# Designing a minibinder for a Bacteroidota N-acetyltransferase

The target is an N-acetyltransferase from Bacteroidota, possibly a single domain of the protein.

Target sequence: MVRLRALEKTDLDFLYQLENDQSLWEVSETQAPFSHETLRSYLENAHLDIYEARQLRFVITYKDKAVGCIDLYDYNPKNNRASIGIALMDSFRGKGIAHSALQQLCNYAFSYLNIHQLIAYIPQDNLPSQKLFKNIGFLCIATLKDWLFFEGKYKNVLMYQYLKT

Starting binder sequence: SVAELLRQHANTTDKKEAKALKKEIKKEFKEIREKSTDFLLALLIWVIMSMVNSGEAQKDKERFFQIVDKFEEVYAAQ

The two are predicted to dock like this:
């Protein structure tokens, strides 16, 4: 069963594994592994950073194990929009976990929070994520040229939009 | 209760009082979050504080109070 929960201090080792999964570095602003001390500081201040940094991170659990994160960020209360992102550890991909987590968060954002739209930024070469977000109900509305710089190359990012029905 | 503090914050026009209420609200939410990893609580607190910090809590009181009511319902179920 796929469930979402808030981040907690005991997630340190899990976050270390997730942030240092090399398959995720392409879309991350992180270009090298974080130390445990950096992640510990982040966890100690997560509740404060959420209120000030306009970001909220949830842990995705599968069979009671932390397997990924799903985030809301850049919430604009006046215009009722937010951005959304999701990451799974490589060994847990292809099992419908991301779809379940994303559907749950979108449903609550639309029904409980009256958020009008959600935005996702997906690298153009990330076809699995494009298919995932499209299957949920997102539509590609723009191509952001040269949006990511990674390993000496610029890459395009697709802007996906999910409007509340 | 933190819900009462939130409603007072949305209704006050005194900048000094609003800052004091916000500080107390942050303290209360921190304590709630330290005791619970509940997904809906975290989501509602995040939205509430975003509206408080942006000034939208005062500008759109009806929507803000609806969200505060949802928070009370979820928190009471804990």
């Amino acid at each position: 069963m796929v469930r979402l929960r808030a981040l907690e201090k005991t997630d340190l080792d899990f976050l270390y594994q997730l942030e240092n999964d090399q398959s995720l570095w392409e879309v991350s602003e992180t270009q090298a592994p974080f130390s445990h001390e950096t992640l510990r500081s982040y966890l100690e201040n997560a509740h404060l950073d959420i209120y000030e940094a306009r970001q909220l991170r949830f842990v995705i659990t599968y069979k009671d194990k932390a397997v990924g994160c799903i985030d809301l960020y850049d919430y604009n209360p006046k215009n009722n929009r937010a951005s959304i992102g999701i990451a799974l550890m490589d060994s847990f991909r292809g099992k419908g976990i991301a779809h379940s987590a994303l559907q749950q968060l979108c449903n609550y954002a639309f029904s409980y929070l009256n958020i009008h739209q959600l935005i996702a930024y997906i690298p153009q070469d990330n076809l699995p994520s494009q298919k995932l977000f499209k299957n949920i109900g997102f539509l590609c509305i723009a191509t952001l040229k040269d949006w990511l710089f990674f390993e000496g190359k610029y890459k395009n990012v697709l802007m996906y939009q999910y409007l509340k029905t | 209760s933190v819900a009462e503090l939130l409603r007072q914050h949305a209704n006050t026009t005194d900048k000094k009082e609003a800052k004091a209420l916000k500080k107390e609200i942050k303290k209360e939410f921190k304590e709630i979050r330290e005791k619970s990893t509940d997904f809906l609580l975290a989501l509602l607190i995040w939205v509430i504080m975003s509206m408080v910090n942006s000034g939208e809590a005062q500008k759109d009181k009806e929507r803000f109070f609806q969200i505060v009511d949802k928070f009370e319902e979820v928190y009471a179920a804990q």

All structures and binding effects described here are predicted by computation rather than measured.

## 1. A42G+L43V

In the binder's third helix, A42 grazes target A6, L56 and F58, while L43 rests against target F58 and L113. Computed binding drops sharply, and the starting design remains the template. V43 keeps those partners and adds L56, but G42 retains only a faint touch on L56. Both edits remove nonpolar bulk and favor a helix less, so either could be responsible.

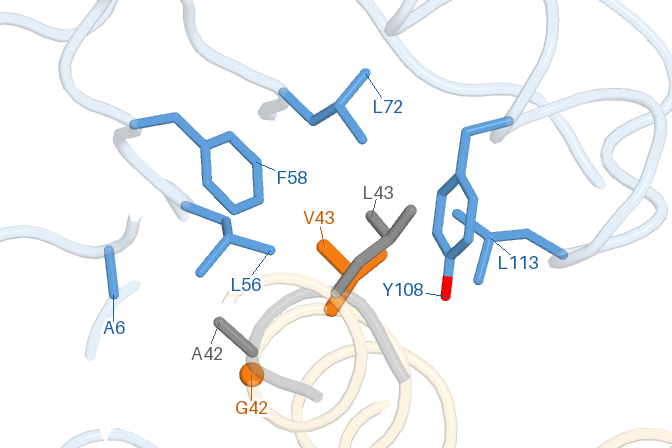
A42G+L43V beside target L56, F58 and L113, with old side chains gray, new ones orange and target residues blue. Each close-up shows one of several predicted models, with close polar atoms joined by dashes; the text follows the consensus of the predictions, so the two can differ.

## 2. W46F

Binder W46, also in helix 3, lies among target I50, Q55, L56, L72, Y73 and Y75. Predicted binding is essentially unchanged, and the edit is dropped. F46 trades I50 and Y73 for Y51 and R54, suggesting that a smaller aromatic ring can find compensating contacts in this template.

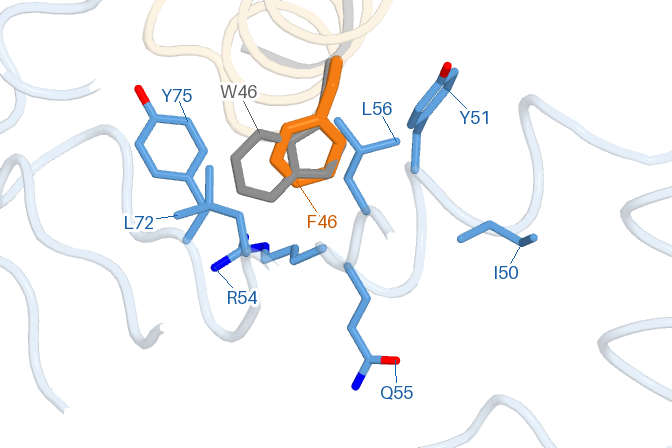
W46F among target Y51, Q55, L56, L72 and Y75.

## 3. L40F

Early in helix 3, binder L40 leans on the target's helical Y108 and Y112. The design scores above the template and replaces it. F40 meets the same tyrosines, perhaps covering their rings more fully. Elsewhere, binder S54 reaches target P77, while binder T37 stops resting on target A6.

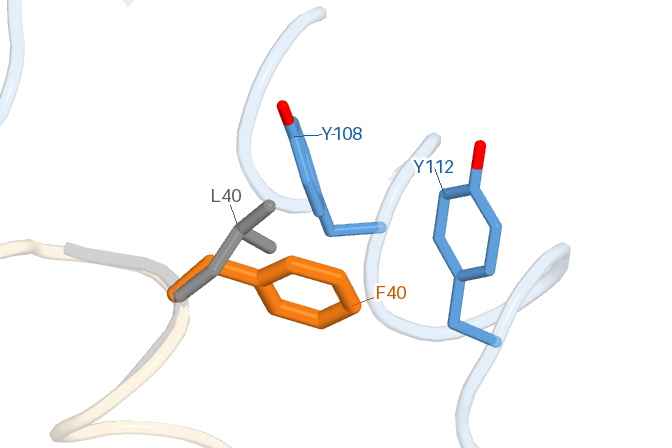
L40F next to target Y108 and Y112.

## 4. W46F

With F40 in place, binder W46 touches target R54, Q55, L56, L72 and Y75. The swap again makes little computed difference and is not kept. F46 gains target Y51 and loses L72, plausibly an even exchange.

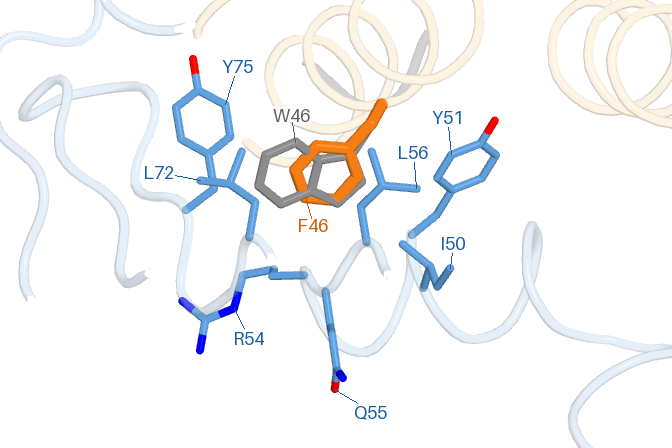
W46F with target Y51, R54, L56, L72 and Y75.

## 5. F29V+M51V

Binder F29, in helix 2, has no lasting target contact, and M51, in helix 3, only brushes target P77. The result is a predicted loss, so the template stands. V29 skims target Y51 and V51 settles against P77, but binder R63 loses its hydrogen bond to target Y75. That loss, or valine's poor fit to helices, may outweigh the new contacts.

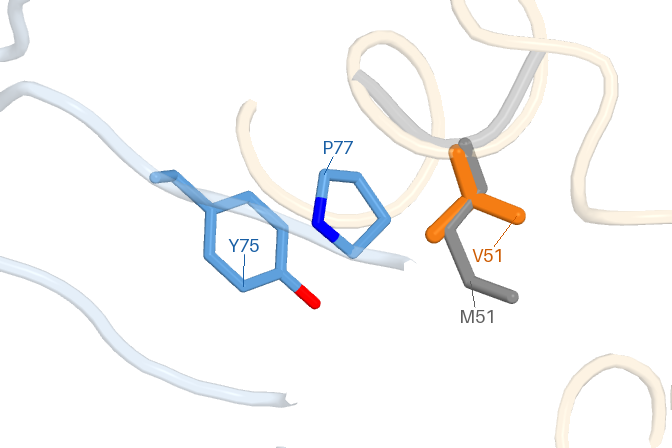
M51V near target Y75 and P77.

## 6. K30W+K70I

Binder K30, in helix 2, lightly touches target L48, and K70, in helix 4, lies along target Y112. Computed binding holds level, and neither edit is retained. W30 meets target H47, while I70 stays against Y112. Making both positions hydrophobic brings no evident benefit.

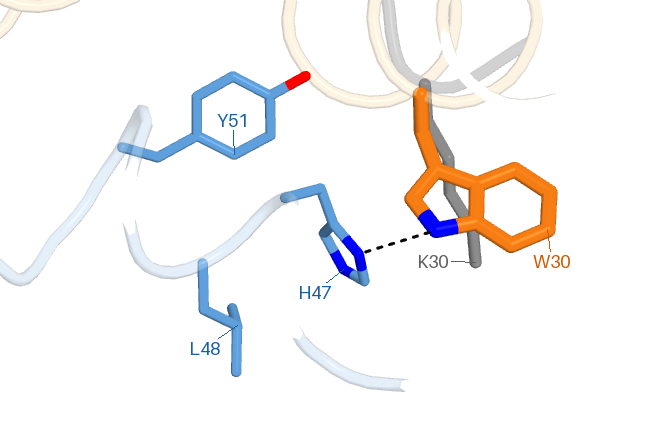
K30W alongside target H47, L48 and Y51.

## 7. F39I+M51F

In helix 3, binder F39 contacts target L4, F58, L105 and Y108, while M51 just reaches target P77. Computed binding goes up, and both edits join F40 in the template.

I39 exchanges L105 for R5, and F51 spans target Y75 and P77. Binder L43 and L44 gain target Y108 and Y112, respectively, although binder T37 loses its backbone hydrogen bond to target A6. An aromatic ring suits a tyrosine and proline surface, and the smaller I39 may let the helix settle differently. Neither edit can be credited alone.

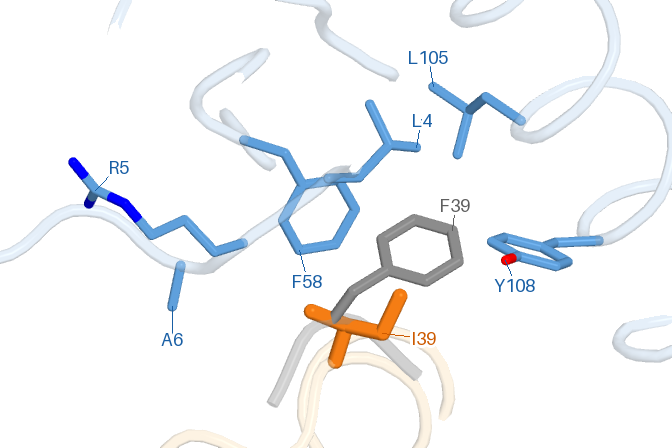
F39I amid target L4, R5, F58, L105 and Y108.

## 8. I39M+V47M

Binder I39 sits against target L4, R5, F58 and Y108, and V47, two helical turns along, touches target Y75 and L113. This design is expected to be a weaker binder and is set aside. M47 extends to target I115, but M39 gives up R5 and Y108, and binder F40 loses target Y112. The longer, flexible side chains may disturb the fit of their neighbors.

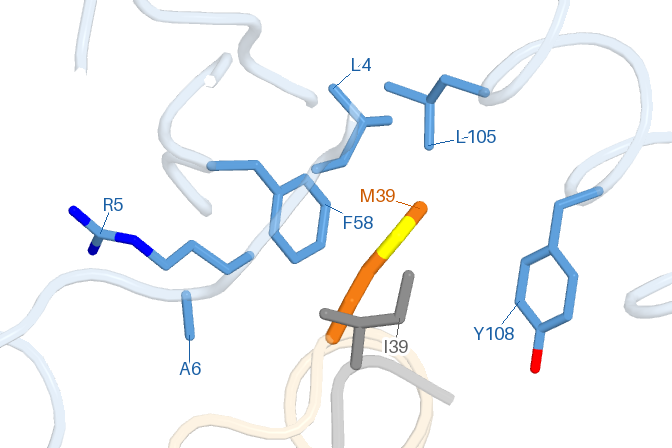
I39M with target L4, R5, F58 and Y108.

## 9. I39M+W46F

Binder I39 has the same partners as before, and W46 in this template contacts target A53, L56, L72, Y73 and Y75. A large predicted loss follows, leaving the template unchanged. M39 exchanges R5 for L105, while F46 leaves A53 and Y73 for Y51, R54 and Q55. The backbones of binder F29 and K30 both lose hydrogen bonds to target Y51, hinting at a disturbance that spreads to helix 2.

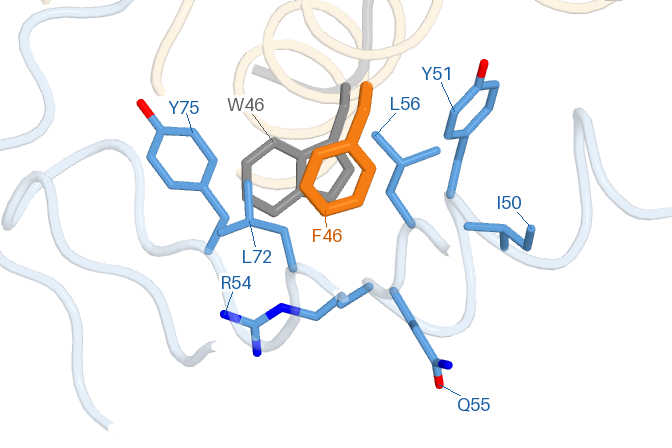
W46F surrounded by target Y51, R54, Q55, L56 and Y75.

## 10. W46F

Binder W46 now changes alone, from its place among target A53, L56, L72, Y73 and Y75. The design scores far below the template, and tryptophan stays. F46 again loses A53 and Y73. Hydrogen bonds also disappear between binder F29 and target Y51, and between binder N53 and target E52.

This edit could account for the previous design's loss by itself. Since it was neutral in designs 2 and 4, the fit reached with I39 and F51 seems to depend more on tryptophan's larger ring system.

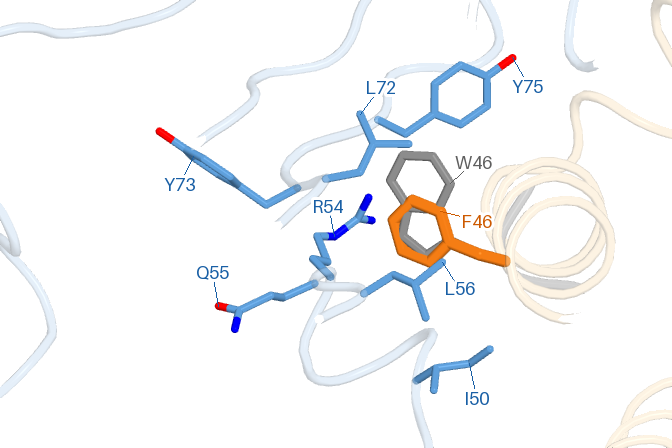
W46F near target L56, L72, Y73 and Y75.

## 11. R33L+N53P

Binder R33, in helix 2, lies against target H47 and Y51. Binder N53, late in helix 3, hydrogen-bonds to the backbone of target Y51 and E52. Computed binding falls steeply, and both edits are discarded. L33 keeps H47 and trades Y51 for I50, while P53 makes no persistent contact. Proline cannot replace asparagine's hydrogen bonds and may distort the helix, though L33 could share the responsibility.

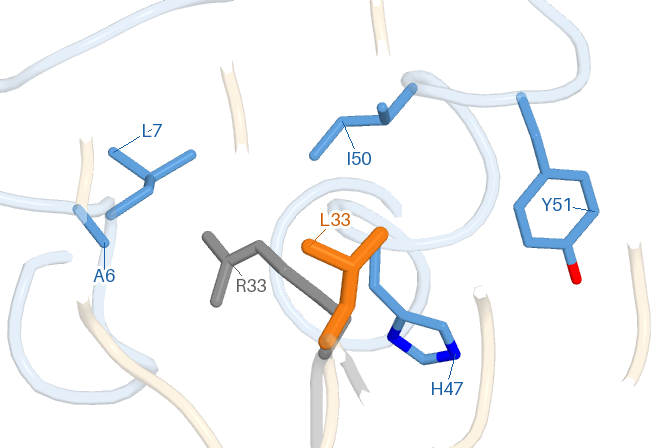
R33L beside target H47, I50 and Y51.

## 12. F40L

Binder F40 rests on target Y108 and Y112, and this edit restores the original leucine. There is no clear predicted change, so F40 remains. L40 touches both tyrosines, and binder L43 and L44 pick up target L105 and L113, respectively, as a few other contacts lapse. Phenylalanine's advantage in design 3 apparently depends on the surrounding residues.

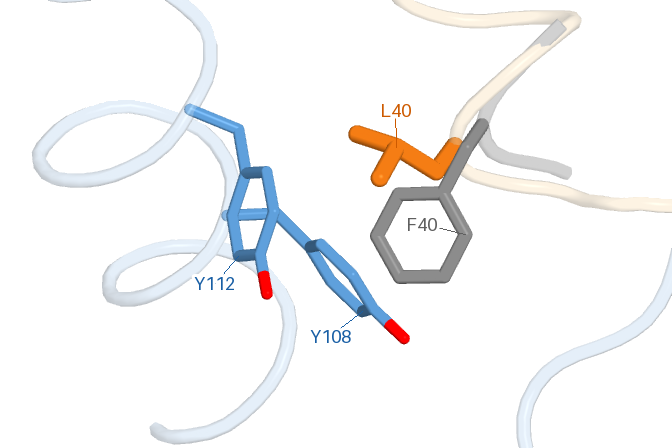
F40L against target Y108 and Y112.

## 13. K30P+K70L

Binder K30 touches target Y51 and hydrogen-bonds to it through its own backbone. Binder K70 lies along target Y112 and bonds to that residue's backbone. The pair gives a predicted loss and is not adopted. P30 keeps the contact with Y51 but not the bond, and L70 merely grazes Y112. Lost hydrogen bonds and a proline within helix 2 are both plausible causes.

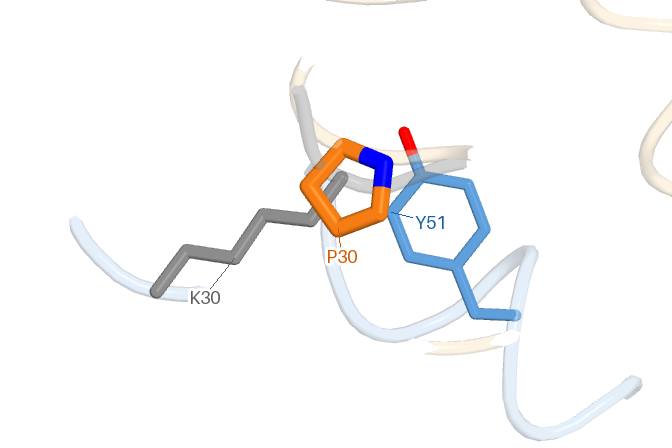
K30P next to target Y51.

## 14. K30R

Binder K30, which both touches and hydrogen-bonds to target Y51, is replaced with its charge preserved. Computed binding goes down, and lysine is kept. R30 retains the backbone bond but no longer lies against Y51. The bonds from binder F29 to target Y51 and from binder N53 to target E52 also vanish. In this template, side-chain shape appears to matter beyond charge.

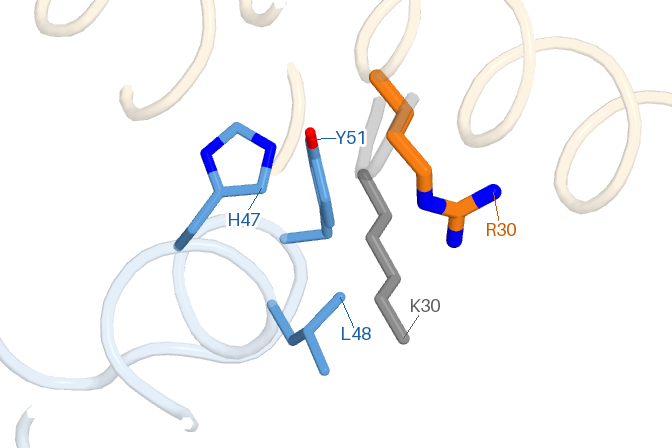
K30R with target H47, L48 and Y51.

## 15. M49I

Binder M49, in helix 3, contacts target Y51. The design scores about level with the template and is not carried forward. I49 keeps Y51 and adds target A53, suggesting that either nonpolar side chain serves here.

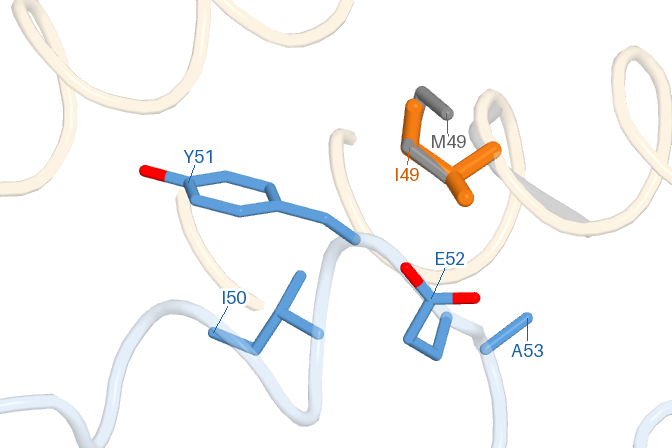
M49I beside target Y51 and A53.

## The best design

Design 7 is the best overall. It carries F39I+L40F+M51F and shows a large predicted gain over the start, with a confidently modelled interface.

Final binder sequence: SVAELLRQHANTTDKKEAKALKKEIKKEFKEIREKSTDIFLALLIWVIMSFVNSGEAQKDKERFFQIVDKFEEVYAAQ

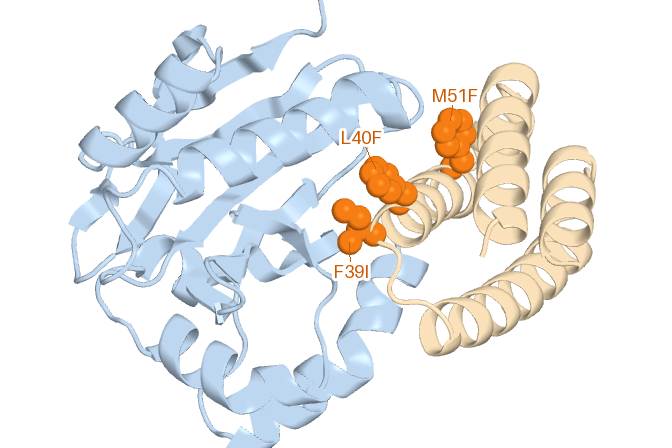
The whole final complex, with the target pale blue, the binder pale orange and side chains that differ from the start as orange spheres.

## What this target wants from a binder

The predictions favor a largely nonpolar face on binder helix 3. At one end, I39, A42 and L43 gather around target F58, while F40 and L44 meet target Y112. Either phenylalanine or leucine serves at binder position 40 in the final setting. Farther along, W46 lies against target L56, L72, Y73 and Y75, with V47 and F51 also covering Y75, and F51 reaching P77. The favored combination has isoleucine at 39, tryptophan at 46 and phenylalanine at 51, although the contributions of 39 and 51 are not separated.

Around this core, the models favor preserving polar contacts. Binder F29, K30 and N53 hydrogen-bond to target Y51, and binder K26 forms a salt bridge with target E52. Binder R63 bonds to target Y75 and P77, and binder K70 to the backbone of target Y112. Binder position 49 accepts methionine or isoleucine.

In the final setting, the clearest substitutions to avoid are W46F and K30R, each a predicted loss on its own. Paired edits also argue against helical prolines, trimming A42 and L43 together, valines at 29 and 51, and methionines at 39 and 47. An edit that is neutral in one template needs checking again once other interface residues change.